User: How does this 64-residue minibinder sit on its target, an SRPBCC family protein from a Planctomycetaceae bacterium?

Target: MASFEDRVTIERSVEDVFDFFSVTRNHEKISQGHLGVAFTQAPERFEQGSMLHFDIQGFGQTQSVVYEILEFERPERYLEQQVEGPMKQWIHEHLFIPEGDTTIVVDKVRFEPPGGLIGMLLTESRILESLDEGIFSRNQMLKQILEGGAA

Starting binder: RRRRSSSADGLKELIEEAKEAIKKSDGSSSAAKRLRKVVDNAESTSDPDPDSYDDLIMFLIFLT

In silico complex, binder last:
Amino acid sequence: MASFEDRVTIERSVEDVFDFFSVTRNHEKISQGHLGVAFTQAPERFEQGSMLHFDIQGFGQTQSVVYEILEFERPERYLEQQVEGPMKQWIHEHLFIPEGDTTIVVDKVRFEPPGGLIGMLLTESRILESLDEGIFSRNQMLKQILEGGAA
Amino acid sequence: RRRRSSSADGLKELIEEAKEAIKKSDGSSSAAKRLRKVVDNAESTSDPDPDSYDDLIMFLIFLT
């Protein structure tokens, strides 16, 4: 079982930041911009038990993905899990910690790499490195959108 | 800021590893066939950018 954690401070209230994350279409705004992400079946807003169906487009292919919102505690926290995919486990916890008028957004990912063919390629080190890059890019976009491209 | 190897070199290495993995596996499996299609497309796309390696890794995380 491997884990990743990163955090970013967003200069908006915890309710504003959490509610931004809880709106399904906002995730298309902050997704990794190199792969196409499009929700195909999901609620307008997340709640506990929400099933999130989306397509990931890249390399001339489209992959359908399903996540579930396992736990949802507005405005502090939600937990999502990959339901279908090559990973033996993929769980992503989102924490929103108020600090005065700002919010610390914490991303914690726990995963178990696949076995077999895909596992020969998806090593723990590669996943951690790429996840670090992806979350960093997501956080830069998040700051731009919520802080209006500060300074 | 993250240190990276050259995107083109890293992508080429990942593509070659994928080909080797397919060759060592039962190449008739559903996973092998889907991986082959992804690899062929990545290889035929002649315009890799600095993020192509990470994109392939992230795409494989979703591959079923």

Expert: The binder's third helix lies between the target's strands around I56 to V65 and its helical stretch from L117 to E133. The first two helices add contacts with target L117 to R126, and the second also meets the target's F59 loop. All structures and binding effects here are computed, not measured.

User: Binder L56 rests against target F59. Is L56N predicted to weaken binding?

Expert: Yes, sharply, and the mutant has no reliable pose. A polar amide is probably a poor substitute for leucine against an aromatic ring.

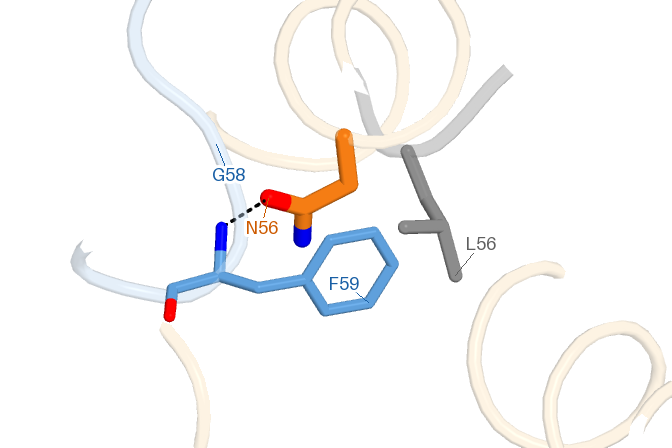
L56N beside target G58 and F59, with the old side chain gray, the new one orange and target residues blue. Each close-up shows one of several predicted models, with close polar atoms joined by dashes; the text counts only contacts that most of the models share.

User: Binder Y53 hydrogen-bonds to target R126. Does Y53Q leave predicted affinity intact?

Expert: No, it drops. Glutamine makes no lasting contact with the target, perhaps because it lacks tyrosine's reach.

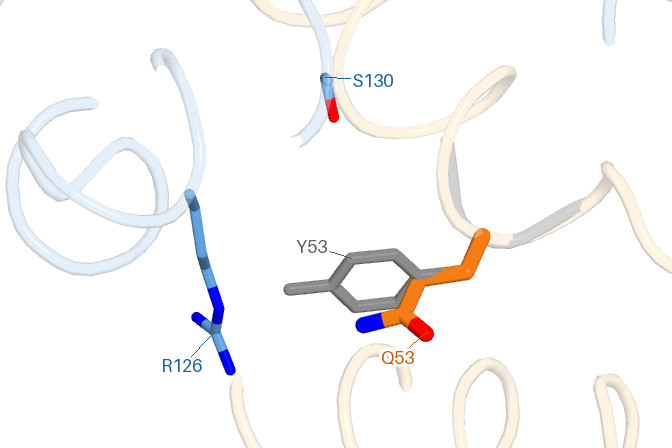
Y53Q with target R126 and S130.

User: Binder R3 has no stable contact, A18 meets target L121, and I22 grazes target L117. How does R3K+A18Y+I22V compare with the parent sequence?

Expert: Its predicted affinity falls short. K3 brushes target E133, Y18 stays on L121 and V22 settles against L117, while binder T64 leaves target G85. No single edit can be blamed.

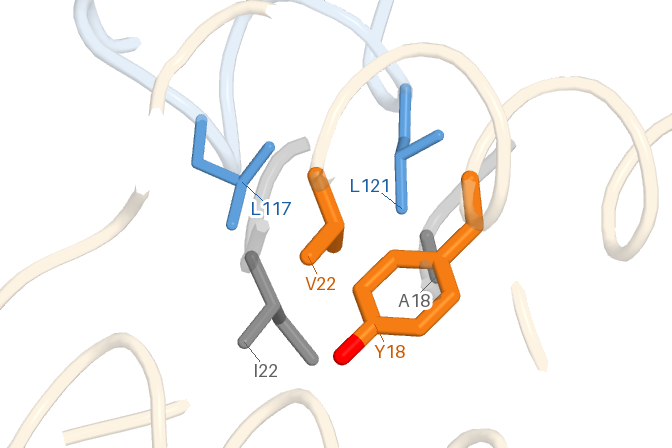
A18Y and I22V with target L117 and L121.

User: Binder K37 just reaches target Q61. Does K37R weaken binding in the model?

Expert: No, it looks unaffected. Arginine only skims target F59 and Q61, so either positive side chain seems to serve.

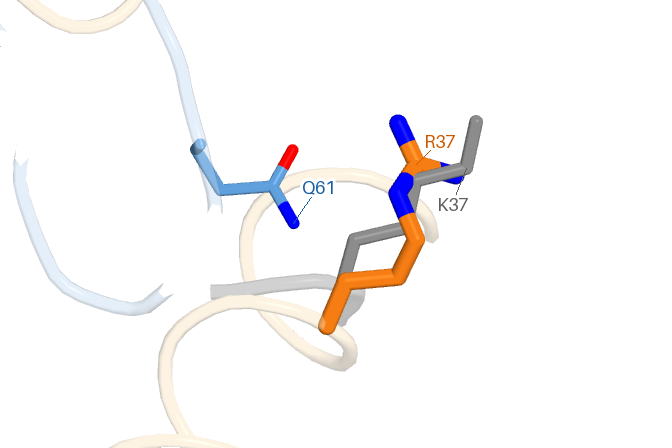
K37R with target Q61.

User: Binder I61 nestles among target M87, W90, L122 and I127. Does predicted affinity survive I61M?

Expert: It actually increases, so this mutant becomes the parent sequence. Methionine keeps all but I127. Binder K37, M58 and F62 gain contacts with target Q61, L35 and F54 respectively, while binder D54 loses its hydrogen bond to target S130. A flexible, unbranched side chain may let the helix settle better into this hydrophobic pocket.

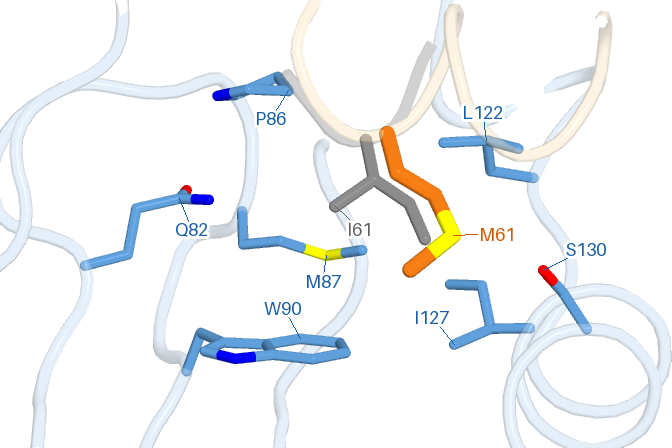
I61M with target residues including M87, W90, L122 and I127.

User: Binder T64 touches target G85 and hydrogen-bonds to target Q63, with one bond involving backbone. How does T64H compare?

Expert: It is predicted to outperform the parent sequence and is carried forward. Histidine keeps the backbone bond and G85 and adds target P86, while binder R34 gains a hydrogen bond to target Q63. The flat ring plausibly covers more of the loop.

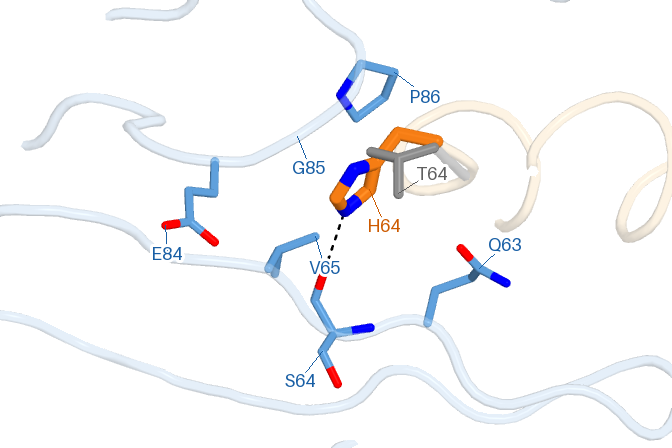
T64H with target Q63, G85, P86 and their neighbors.

User: Binder D55 hydrogen-bonds to target H34 and lies against it and target F59. Should D55P weaken computed binding?

Expert: Yes. Only the F59 contact remains. Proline lacks a backbone NH and probably distorts the third helix.

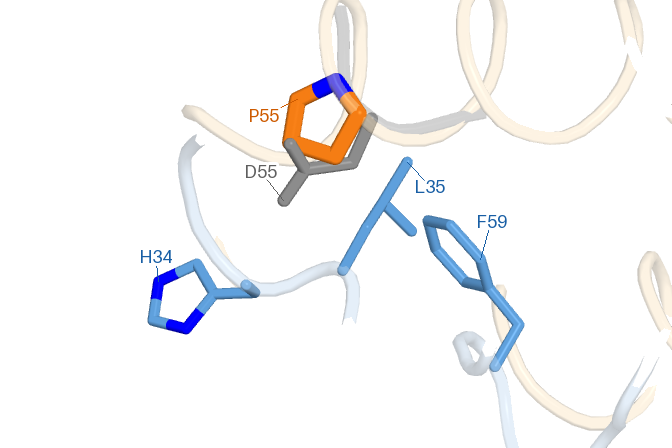
D55P with target H34, L35 and F59.

User: Binder H64 covers target G85 and P86 and has that backbone bond to Q63. Does H64R preserve modelled affinity?

Expert: No, it falls. Arginine keeps the bond, adds another to the backbone of target S64 and forms a salt bridge with target E84. However, it leaves G85 and P86, and binder M61 and F62 lose target M87 and F54. The new polar contacts apparently don't repay the lost packing.

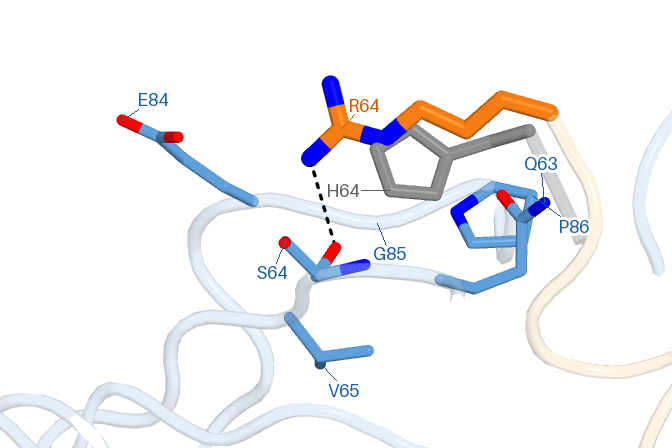
H64R with target residues including S64, E84, G85 and P86.

User: Binder E17 forms a salt bridge with target R126. Where does E17Q stand against the parent sequence?

Expert: The two match closely in predicted affinity, so the parent stays. Glutamine hydrogen-bonds to R126, suggesting that the charge is dispensable.

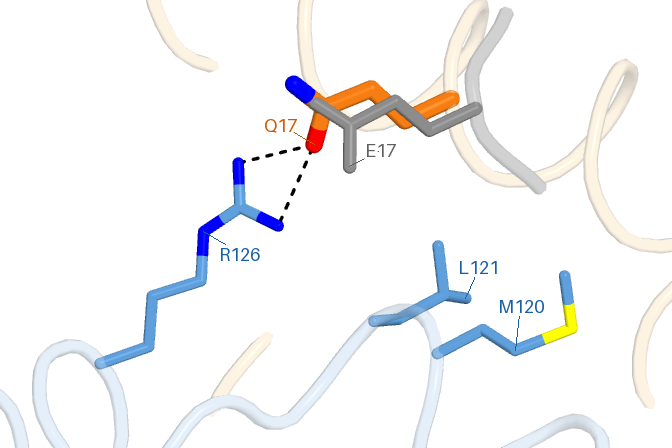
E17Q with target M120, L121 and R126.

User: Binder M58 leans on target L35. Is M58T expected to weaken binding?

Expert: No, it looks unchanged. Threonine still reaches L35, so a shorter side chain seems sufficient.

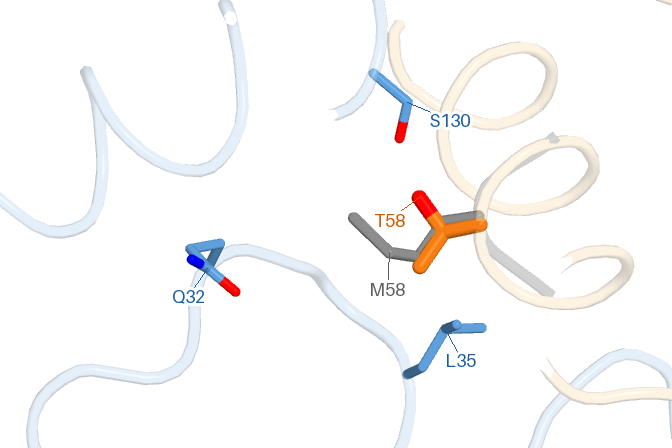
M58T with target Q32, L35 and S130.

User: Binder R34 hydrogen-bonds to target Q63. Does R34Q leave computed affinity intact?

Expert: Yes. Glutamine bonds to Q63 too, and that neutral partner presumably has no need of a charge.

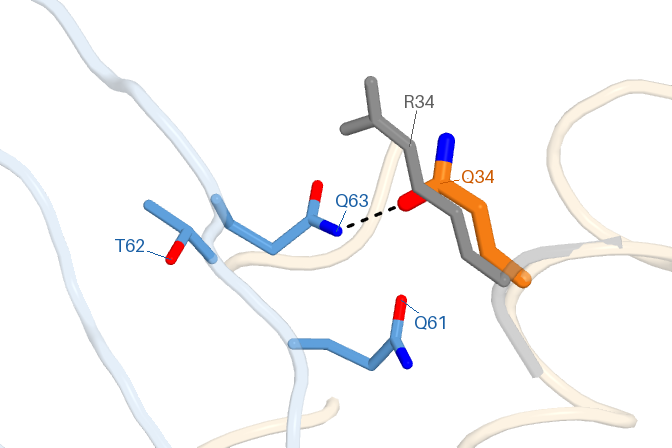
R34Q with target Q61, T62 and Q63.

User: Binder Y53 still has its hydrogen bond to target R126. How does Y53W compare?

Expert: It trails the parent sequence in predicted affinity. Tryptophan lies against R126 without the bond. Both replacements lose that bond, which suggests that tyrosine's well-placed hydroxyl matters more than bulk.

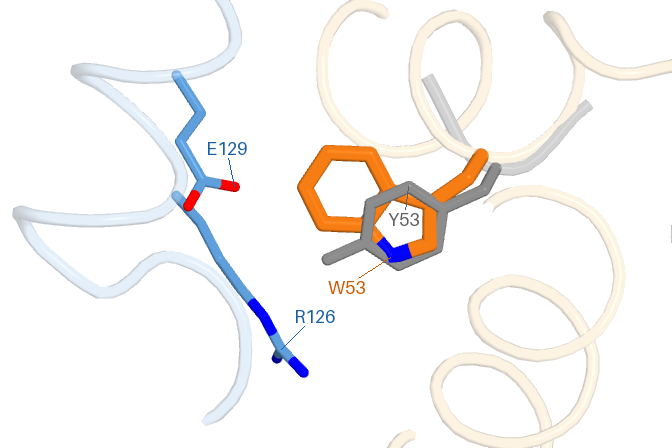
Y53W with target R126 and E129.

User: Does D55E, at the binder aspartate that bonds to target H34 and touches target F59, weaken predicted binding?

Expert: No, it stays about level. Glutamate contacts target H34, L35 and F59 without the hydrogen bond, so proline's problem was more likely its backbone than the missing bond.

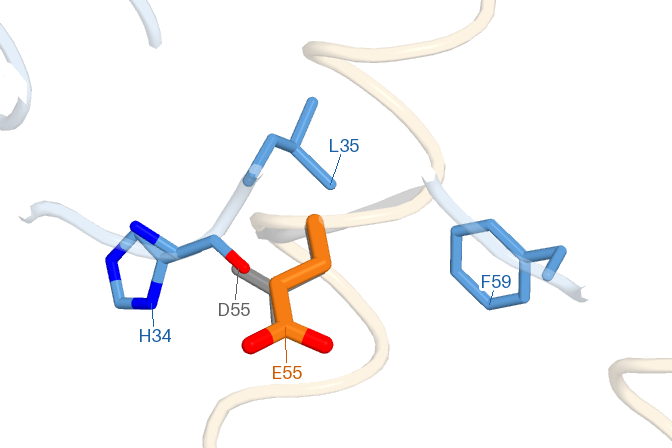
D55E with target H34, L35 and F59.

User: Binder L56 remains against target F59. Does modelled affinity hold with L56I?

Expert: Yes, it holds. Isoleucine keeps that contact, although binder A42 loses its own with the same ring. Given the asparagine result, hydrophobic character seems to count more than exact shape.

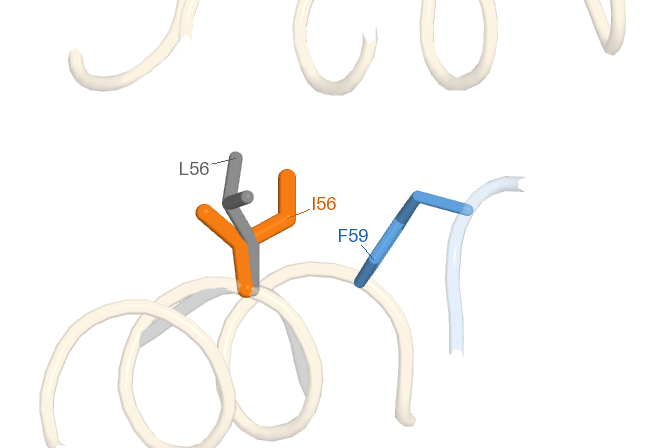
L56I with target F59.

User: Binder F59 touches target L35, I56 through F59, Q61 and Q63. Binder F62 meets target F54, I56 and V65, and binder L63 meets target Q63 and I118. How does F59Y+F62K+L63F compare?

Expert: It is predicted to fall far short of the parent sequence, and no dependable pose emerges. Placing lysine's charge on a hydrophobic patch is a plausible cause, but the added hydroxyl or the bulkier residue at 63 could also contribute.

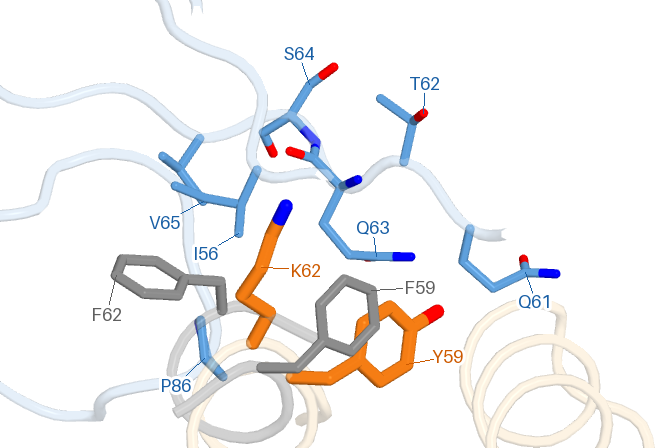
F59Y and F62K laid onto the parent sequence's pose, with target residues including I56, Q61, Q63 and V65.

User: Binder A31 grazes target L117, R34 bonds to target Q63, and D55 contacts target H34 and F59. Does A31L+R34K+D55G weaken binding in the prediction?

Expert: No, it strengthens it, and this becomes the parent sequence. L31 sits against target L117 and I118, while K34 and G55 keep only faint contacts. Binder L60 also gains target I118, and D54 gains target H34. Fuller hydrophobic coverage may explain the gain, but none of the edits is tested alone.

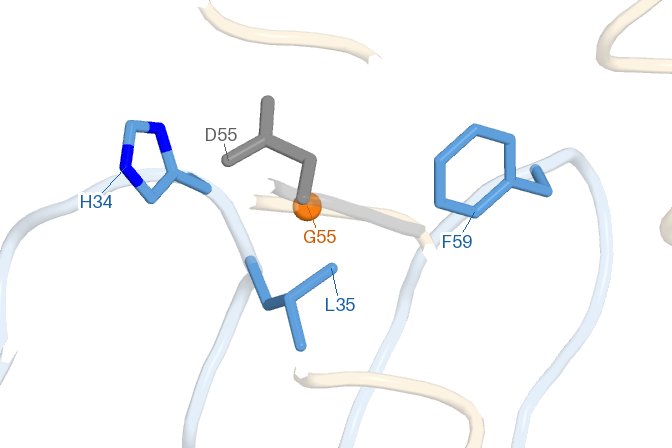
D55G with target H34, L35 and F59.

User: Binder G55 only brushes target H34, L35 and F59. Does G55F leave predicted affinity intact?

Expert: Yes, it is much the same. The ring meets target H34 and F59, while binder D51 and D54 lose H34 and L60 loses target I118. Glycine itself therefore seems unnecessary.

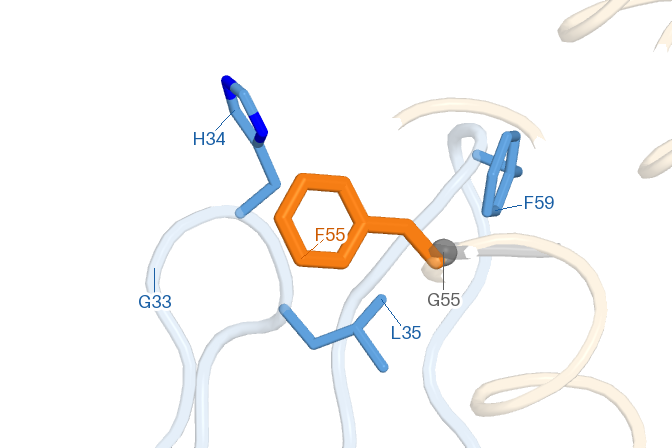
G55F with target G33, H34, L35 and F59.

User: Binder F59 spans target L35 and the stretch from I56 to Q63. How does F59V compare with the parent sequence?

Expert: Its computed affinity is lower. Valine reaches only target G58 and F59, and binder L60 and L63 lose target I118. It is probably too small to fill the space the ring occupies.

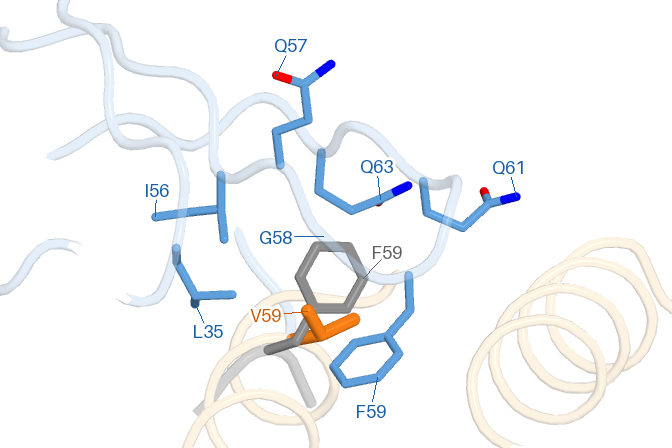
F59V with target L35, I56, Q57, G58, F59, Q61 and Q63.

User: Binder D54 touches target H34 and sits near the like charge of target E133. Is D54Y predicted to weaken binding?

Expert: No, it looks unaffected. Tyrosine removes the like-charge pairing and lies against target E129 and E133, but binder M61 loses target M87 and L63 loses target I118. These changes may offset each other.

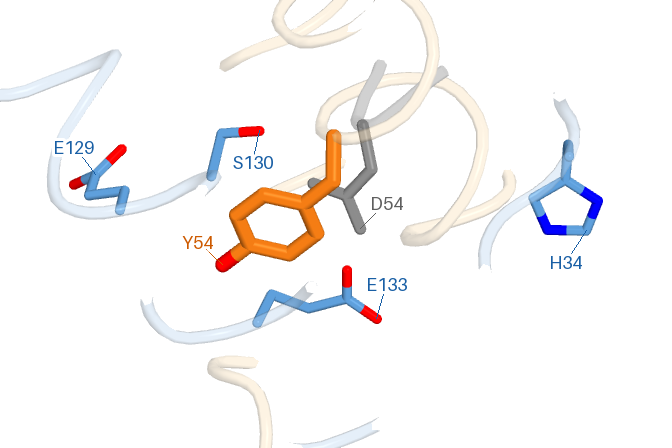
D54Y with target H34, E129, S130 and E133.

User: Which design comes out best overall?

Expert: The one carrying A31L+R34K+D55G+I61M+T64H. It has a confidently modelled interface and is predicted to bind far better than the starting design.

Final binder: RRRRSSSADGLKELIEEAKEAIKKSDGSSSLAKKLRKVVDNAESTSDPDPDSYDGLIMFLMFLH

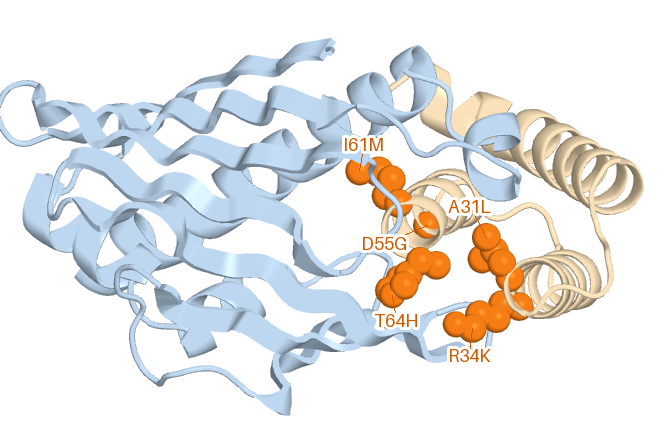
The final complex, with the target pale blue, the binder pale orange and side chains that differ from the start as orange spheres.

User: What does this target want from a binder?

Expert: The predictions favor a largely hydrophobic third helix. That means leucine or isoleucine at binder 56 against target F59, phenylalanine at 59 across the target's I56 to Q63 stretch, and methionine at 61 against target M87, W90 and L122. Histidine at 64 suits target G85 and P86. Binder F62 on the strands and L31, L35 and L60 on the target's L117 to L122 patch complete the packing, though their individual contributions are untested.

Tyrosine is preferred at binder 53, although its bond to target R126 is not seen in the final model. Binder positions 17, 34, 37, 54, 55 and 58 tolerate at least some substitution.

The predictions argue against a polar residue at binder 56, a small one at 59, proline at 55, and trading the loop packing at 64 for a salt bridge. Less certainly, they also disfavor a charge at 62.